The target was a Kazal-like domain-containing protein from a gastropod. Its binding site was a broad, mostly helical surface, with aromatic and aliphatic side chains interspersed among charged ones. All structures and binding outcomes described here were predicted from models of the complex, and none was measured.

Target sequence: MNRLILLGLAFTAVNCQFDGLFSSFYCSRALDKDCNNYSKHEECGQNGITYRNRCEYTQARCQGTQTDIAHYGPCTAGSHTNNTIPGFDGDQAALDFLCVQLSHETCPSTVDQVCASDNVTYQNLCEYEKQKCTHRDLHIQNSGVCA

The starting design, a 94-residue helical minibinder: SDEEERRAMIQKIILGLAFVLTPGSYDEDYADYFRTNPLTAEEVEEAKQILPVIKVLIEDMEARGIREDEVEYRALLIIYGKLSEAVQAYYRAQ

Predicted complex (target, then binder):
């Protein structure tokens, strides 16, 4: 069966339901959280407000704020409208999620090497991803060892 | 376009569900999160609608040759597993 057809059918059939999940499932749980229990990891909204962490941003969205994140870090003068600052995207959201998971885990000893853009050979994806959490511009050059 | 819609859906799923599934505080054993924060009946029905979409996105990424080193792919796999387990736990408790 064509996976593009399956994706199209699933996307169409659930699009309305997905919006409901975003507003009820997600927000019900997000609004119950105490955002002071989360680490400070500031994000600047396109509205010029600095959110202490993703928890505060999420709660603001659930309470009606209609802004996206302009960049990581606090807002500075004019920074929320500065198009030269890298914007928020799915890779950054995925990395934030993954970095929280990694903070609770020891990497496995499995050898499945990757070469990163710093020309370091990491023993496996886990070790590379831990380094990327503190060096957000790091990326994979190739599988295996660096040349 | 369909590609822009696919990317937007991936980002919504990651942004929306990753935070809920990762408490990020002292109570951060996310394997137990749904034991102490079980899904409601309404949430289970919503999850059952979303899980096939996540699975199709994962399979589409695999068909495109997306490597397991892609952080969006890794995040969707974890989200799918956690949400699936939460639904299963709900029915086991019935």
């Amino acid at each position: 069966m064509n996976r593009l057809i399956l994706l199209g059918l699933a996307f169409t059939a659930v699009n309305c339901q997905f919006d409901g999940l975003f507003s009820s499932f997600y927000c019900s749980r997000a609004l119950d959280k105490d955002c002071n229990n989360y680490s400070k990891h500031e994000e600047c909204g396109q509205n010029g407000i600095t959110y202490r962490n993703r928890c505060e941003y999420t709660q603001a969205r659930c309470q009606g704020t209609q802004t996206d994140i302009a960049h990581y870090g606090p807002c500075t003068a004019g920074s929320h409208t500065n198009n030269t600052i890298p914007g928020f995207d799915g890779d950054q959201a995925a990395l934030d999620f993954l970095c929280v998971q990694l903070s609770h885990e020891t990497c496995p000893s499995t050898v499945d090497q990757v070469c990163a853009s710093d020309n370091v050979t990491y023993q496996n994806l886990c070790e590379y991803e831990k380094q990327k959490c503190t060096h957000r511009d790091l990326h994979i050059q190739n599988s295996g060892v660096c040349a | 376009s369909d590609e822009e819609e696919r990317r937007a859906m991936i980002q919504k799923i990651i942004l929306g569900l990753a935070f809920v599934l990762t408490p990020g505080s002292y109570d951060e054993d996310y394997a137990d999160y749904f034991r102490t924060n079980p899904l409601t009946a309404e949430e289970v029905e919503e999850a059952k609608q979303i899980l096939p979409v996540i699975k199709v996105l994962i399979e589409d990424m695999e068909a495109r040759g997306i490597r397991e080193d892609e952080v969006e792919y890794r995040a969707l796999l974890i989200i799918y597993g956690k949400l699936s387990e939460a639904v299963q736990a709900y029915y086991r408790a019935q």

The first trial, F19L+V56L, was predicted to be harmless. The binder's F19, on helix 1, lay against target A30, K33, Y38, C55 and T58, and the smaller leucine kept Y38, C55 and T58. On helix 2, L56 only grazed target R3 and L7. Contacts gained elsewhere may have offset those lost, and the starting design remained the current lead.

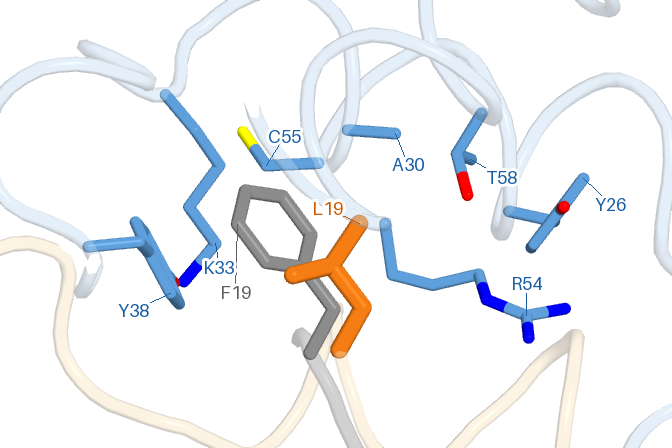
F19L near target A30, K33, Y38, C55 and T58, with the old side chain in gray, the new one in orange and target residues in blue. These views use one predicted model apiece and draw its polar contacts as dashes; the text follows the consensus of the predictions, so the two can differ.

V20Q+E68M likewise left predicted binding about the same. The binder's V20, on helix 1, rested against target Y26 and R29. Glutamine preserved those contacts and hydrogen-bonded to the backbone of target F25 and Y26, so the position seemed able to accommodate a polar group. Loop residue 68 hardly reached target L125 in either form. Neither substitution was kept.

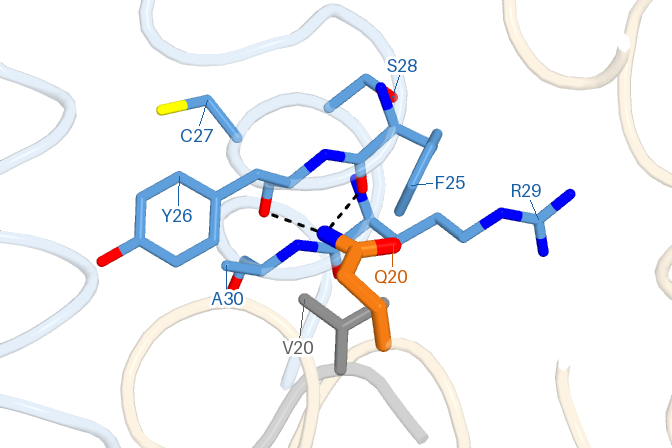
V20Q beside target F25, Y26, R29 and A30.

S25T+E43Q was a far better predicted binder and became the current lead. On helix 2, the binder's E43 had leaned on target F25 and formed a salt bridge with R29. Glutamine stayed against F25, lay along R29 and hydrogen-bonded to both S28 and R29. An amide can donate as well as accept hydrogen bonds and is cheaper to bury than a carboxylate, which may have suited this spot. The binder's loop residue T25 had no lasting target contact, making Q43 the likelier contributor, although the two were not separated.

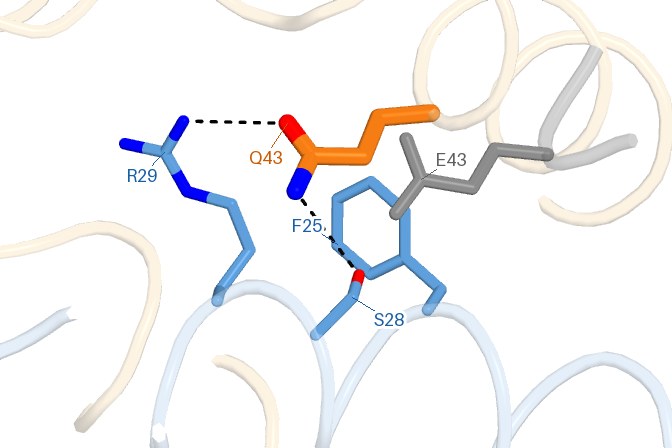
E43Q among target F25, S28 and R29.

R74V+A75V was expected to hurt badly. In helix 3 of the current lead, R74 formed a salt bridge with target E129 and A75 sat against target F97. The variant could not be placed reliably, so its contacts were unknown. Losing the charge pair, crowding F97 or putting adjacent β-branched residues into a helix could each have been responsible.

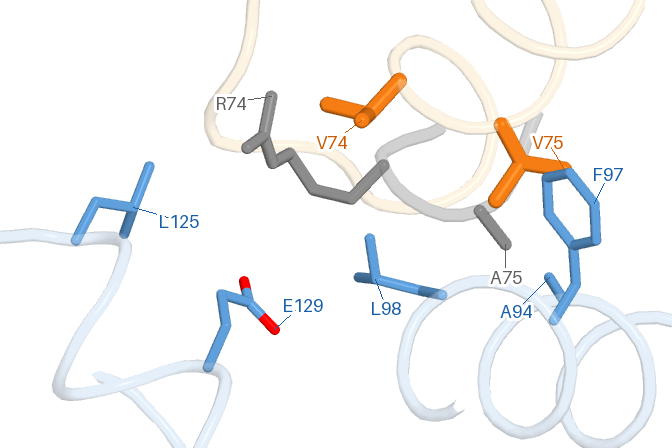
R74V and A75V with target A94, F97, L98, L125 and E129.

Next came L15F+G16H, which was predicted to be helpful. Both positions lay on helix 1. Leucine had touched target F88, whereas phenylalanine reached R54 and Y57, where a ring could meet a guanidinium group and another aromatic. Glycine had scarcely approached target F22 and Y26, while histidine settled against F18 and Y26. Fuller coverage of this aromatic surface was a plausible reason for the gain, and the pair joined the current lead.

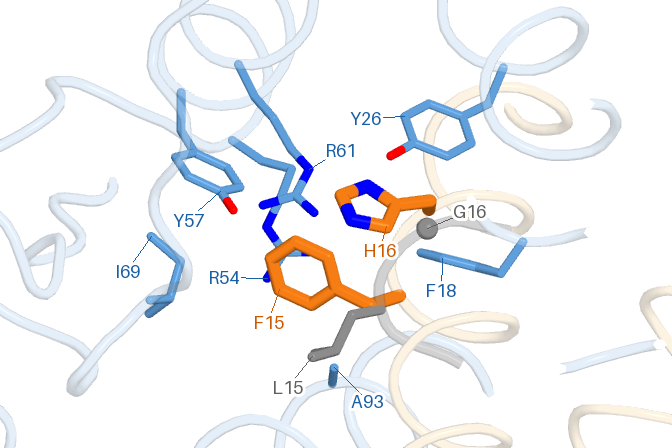
L15F and G16H near target F18, Y26, R54 and Y57.

R6D+A75I gave a much poorer predicted binder. On helix 1, the binder's R6 had lain across target F11, and the short aspartate found no consistent partner. I75 touched target A94 as well as F97, but the binder's V71 lost A94 and its F15 lost Y57. As in the earlier valine trial, a larger residue at 75 may have wedged the surfaces apart, though both trials included another substitution.

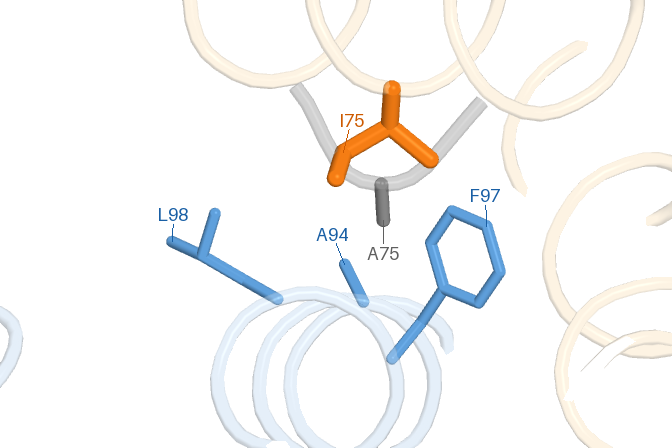
A75I facing target A94, F97 and L98.

The prediction for F19L+P23A was that it would be very harmful. The binder shifted on the target, and L19 touched only R54 and Y57, where phenylalanine had spanned A30, K33, Y38, R54, C55 and T58. The binder's I13 and H16 also lost aromatic partners. A23, in the loop after helix 1, made only glancing contacts, as proline had. Since F19L had been tolerated earlier, loss of the proline's backbone constraint was a suspect, but leucine might also have fitted this lead less well.

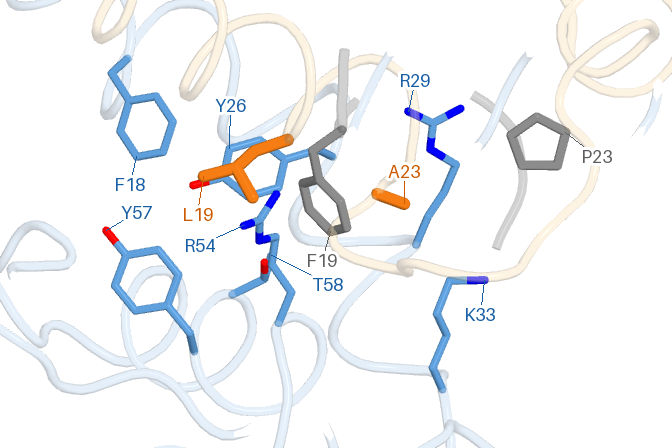
F19L and P23A near target Y26, R29, K33, R54, Y57 and T58, with the old binder superposed on the new pose.

D60R+E70Y was also expected to hurt severely. The binder's D60, on helix 2, had only brushed target L7, and E70, on helix 3, had no persistent target contact. No trustworthy arrangement emerged for the variant, and the old contacts did not explain why.

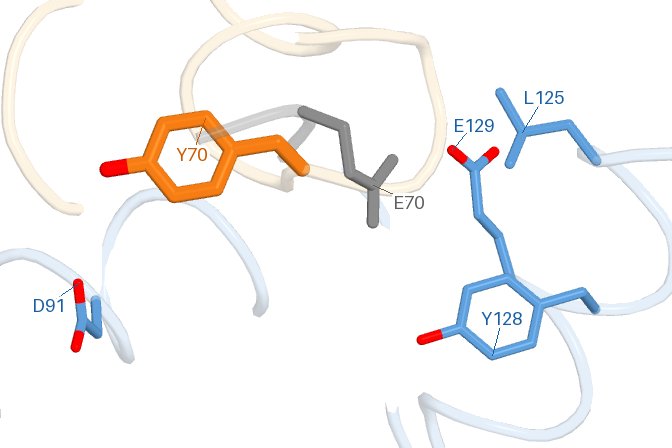
E70Y near target D91, L125, Y128 and E129, with the variant superposed on the earlier design's pose.

With M9K+E72L, the design became a better predicted binder. On helix 1, methionine had touched target F11 and V14. Lysine kept F11 and reached N15, as suits a long aliphatic chain with a polar tip. On helix 3, E72 had sat close to the like-charged target D91, and leucine removed that charge while only skimming G90, D91 and A94. Relief of repulsion was a reasonable but unisolated explanation. Both substitutions were carried forward.

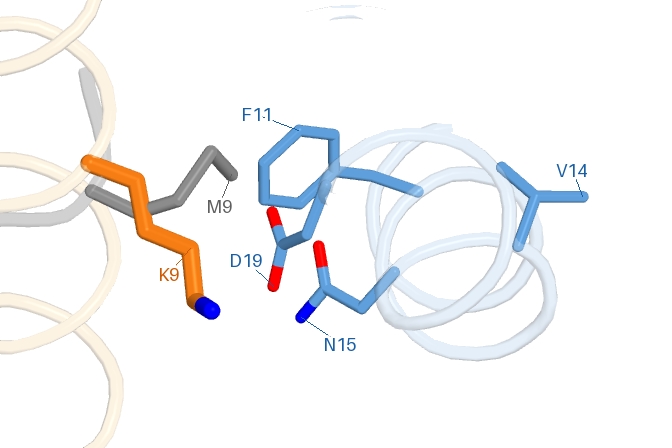
M9K alongside target F11, V14, N15 and D19.

Q11A+P23D was predicted to be strongly harmful. On helix 1, alanine kept the contact with target G90 but lost the hydrogen bond from the binder's Q11 to target D91. D23 gained a salt bridge with target K33 and a hydrogen bond to Y38, yet the binder's H16 lost target F22 and its I50 lost F18. The new polar contacts apparently could not make up for these losses or for a loop deprived of its proline.

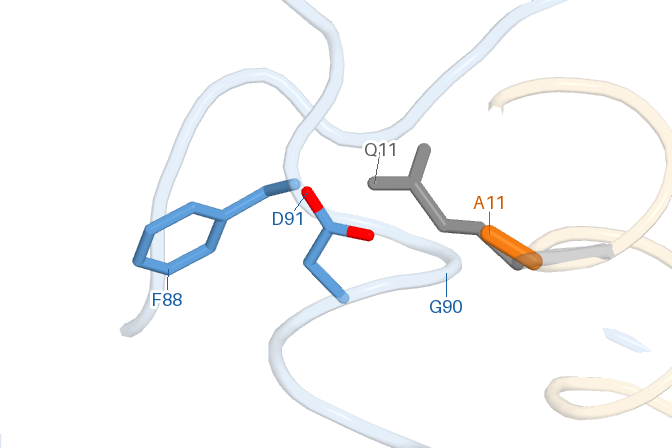
Q11A next to target F88, G90 and D91.

A far poorer predicted binder also came from L57K+R64Y, both on helix 2. Leucine had nestled against target F11, whereas lysine hardly met it, and the binder changed position on the target. Residue 64 had no regular partner before or after. Putting a charge into a hydrophobic contact was the more obvious liability, although an indirect effect of the tyrosine remained possible.

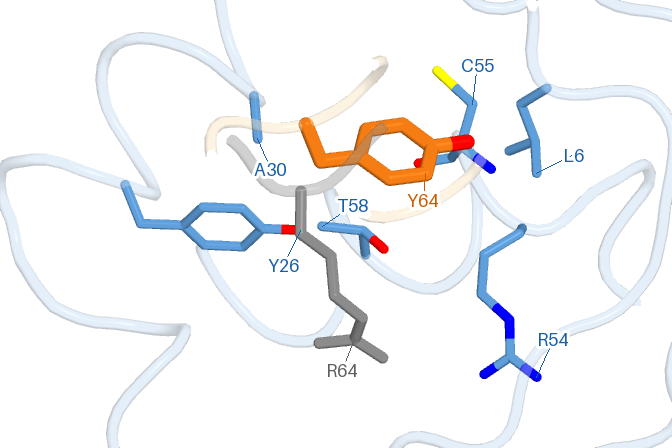
R64Y with target L6, Y26, A30, R54, C55 and T58, with the old binder superposed on the new pose.

L39A+E59Y was expected to make little difference. The binder's loop residue L39 had covered target F25 and R29, while alanine just brushed R29, and neighboring P38 lost its backbone hydrogen bond to that arginine. On helix 2, Y59 traded glutamate's salt bridge with target R3 for contact along its side chain. Either these interactions were dispensable or the effects cancelled, and the current lead stood.

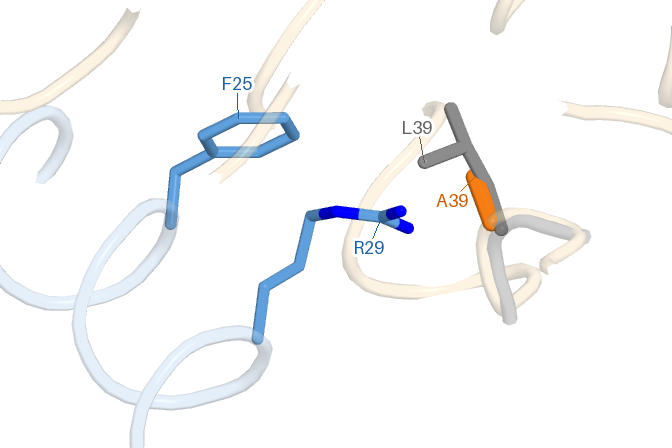
L39A beside target F25 and R29.

Q11G+V71A was predicted to be harmful. Glycine gave up the hydrogen bond to target D91 and may also have loosened helix 1. On helix 3, A71 retained target A94 and L95 but fell short of K132. Both trials that removed the binder's Q11 had now fared worse, consistent with a useful role for its amide, though neither tested it alone.

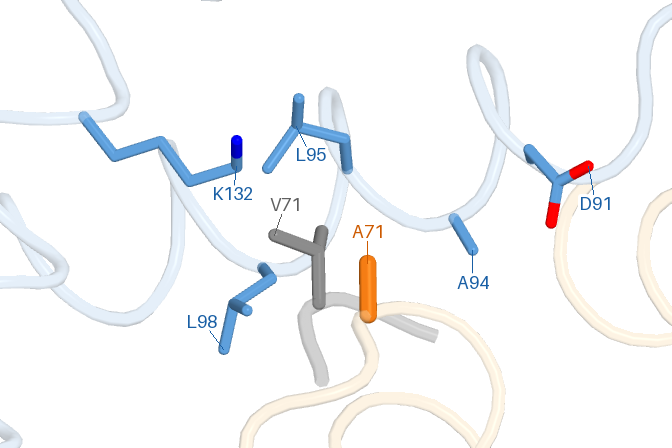
V71A among target A94, L95, L98 and K132.

F15E+Q43E made for a much poorer predicted binder. E15 formed a salt bridge with target R54 and kept F88, but lost the phenylalanine's contacts with Y57 and A93. The binder's restored E43 paired with target R29 again and still hydrogen-bonded to S28. The new salt bridges probably did not repay the lost ring and the cost of desolvating the carboxylates, in keeping with the earlier gains when F15 and Q43 arrived.

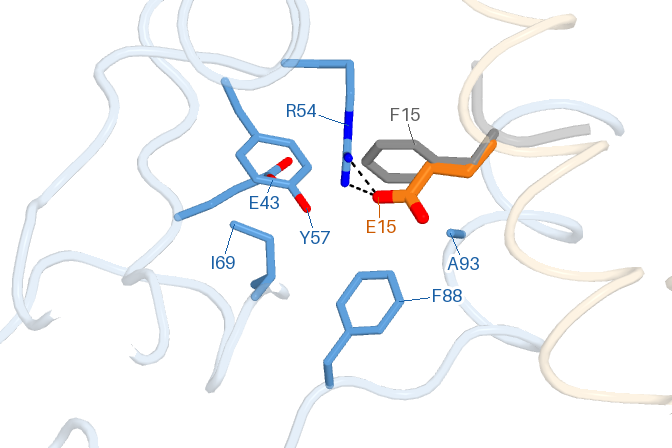
F15E near target R54, Y57, F88 and A93.

E28Q+E46S was predicted to be harmless, and was not adopted. The binder's loop residue 28 stayed clear of the target. On helix 2, E46 had lain against target L21, S24 and F25, hydrogen-bonding to S24 and the F25 backbone. Serine kept only the side-by-side contact with F25, suggesting that the glutamate's hydrogen bonds added little net benefit.

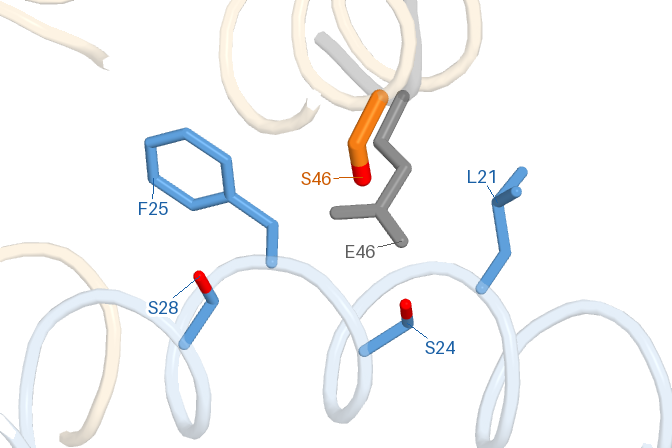
E46S facing target L21, S24, F25 and S28.

E46K+L83W was expected to hurt greatly. K46 still touched target L21 and F25 and hydrogen-bonded to S24, and W83, on helix 3, met F25 as leucine had. Meanwhile the binder's I13 lost target F22 and its H16 lost Y26. Given that serine was tolerated at 46, loss of the glutamate alone was an unlikely cause. The tryptophan's bulk or the added positive charge may have disturbed the fit.

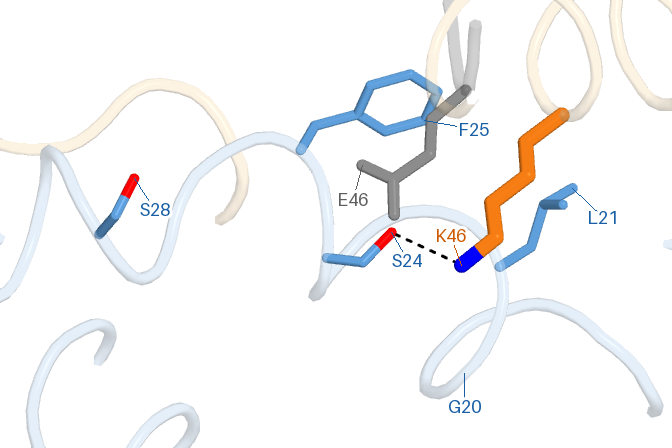
E46K near target L21, S24, F25 and S28.

The best design was therefore the one reached with M9K+E72L. It carried M9K+L15F+G16H+S25T+E43Q+E72L and was a far better predicted binder than the start, with a confidently modeled interface.

Final sequence: SDEEERRAKIQKIIFHLAFVLTPGTYDEDYADYFRTNPLTAEQVEEAKQILPVIKVLIEDMEARGIREDEVLYRALLIIYGKLSEAVQAYYRAQ

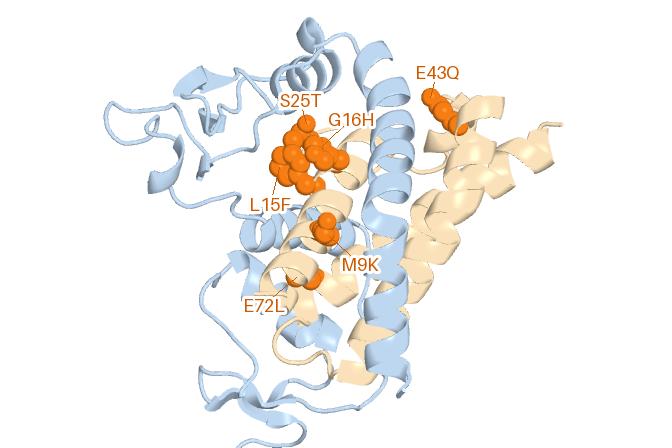
The final complex, with the target in pale blue, the binder in pale orange and side chains that differ from the start as orange spheres.

Overall, the predictions favored close coverage of the target's aromatic surfaces, with the caveat that every substitution was tested in a pair. Binder helix 1 carried much of the interface, with an aromatic F15 against target R54 and Y57, H16 and I13 at the patch formed by target F18, F22 and Y26, and a large hydrophobe at 19 against target Y38, C55 and T58. Helix 2 did best with a neutral amide at 43 beside target S28 and R29, and with leucine at 57 against target F11. On helix 3, the favored arrangement was valine at 71, arginine at 74 paired with target E129, and a small alanine at 75 against target F97. Target D91 was best met by the binder's Q11, with no acid at 72, and lysine suited position 9. Binder positions 20, 39, 46 and 59 tolerated the changes found in the neutral trials.

The predictions argued against enlarging residue 75, replacing P23, truncating Q11, placing charges at 15 or 57, and combining lysine at 46 with tryptophan at 83. They also gave no support to chasing salt bridges at the expense of a snug hydrophobic fit.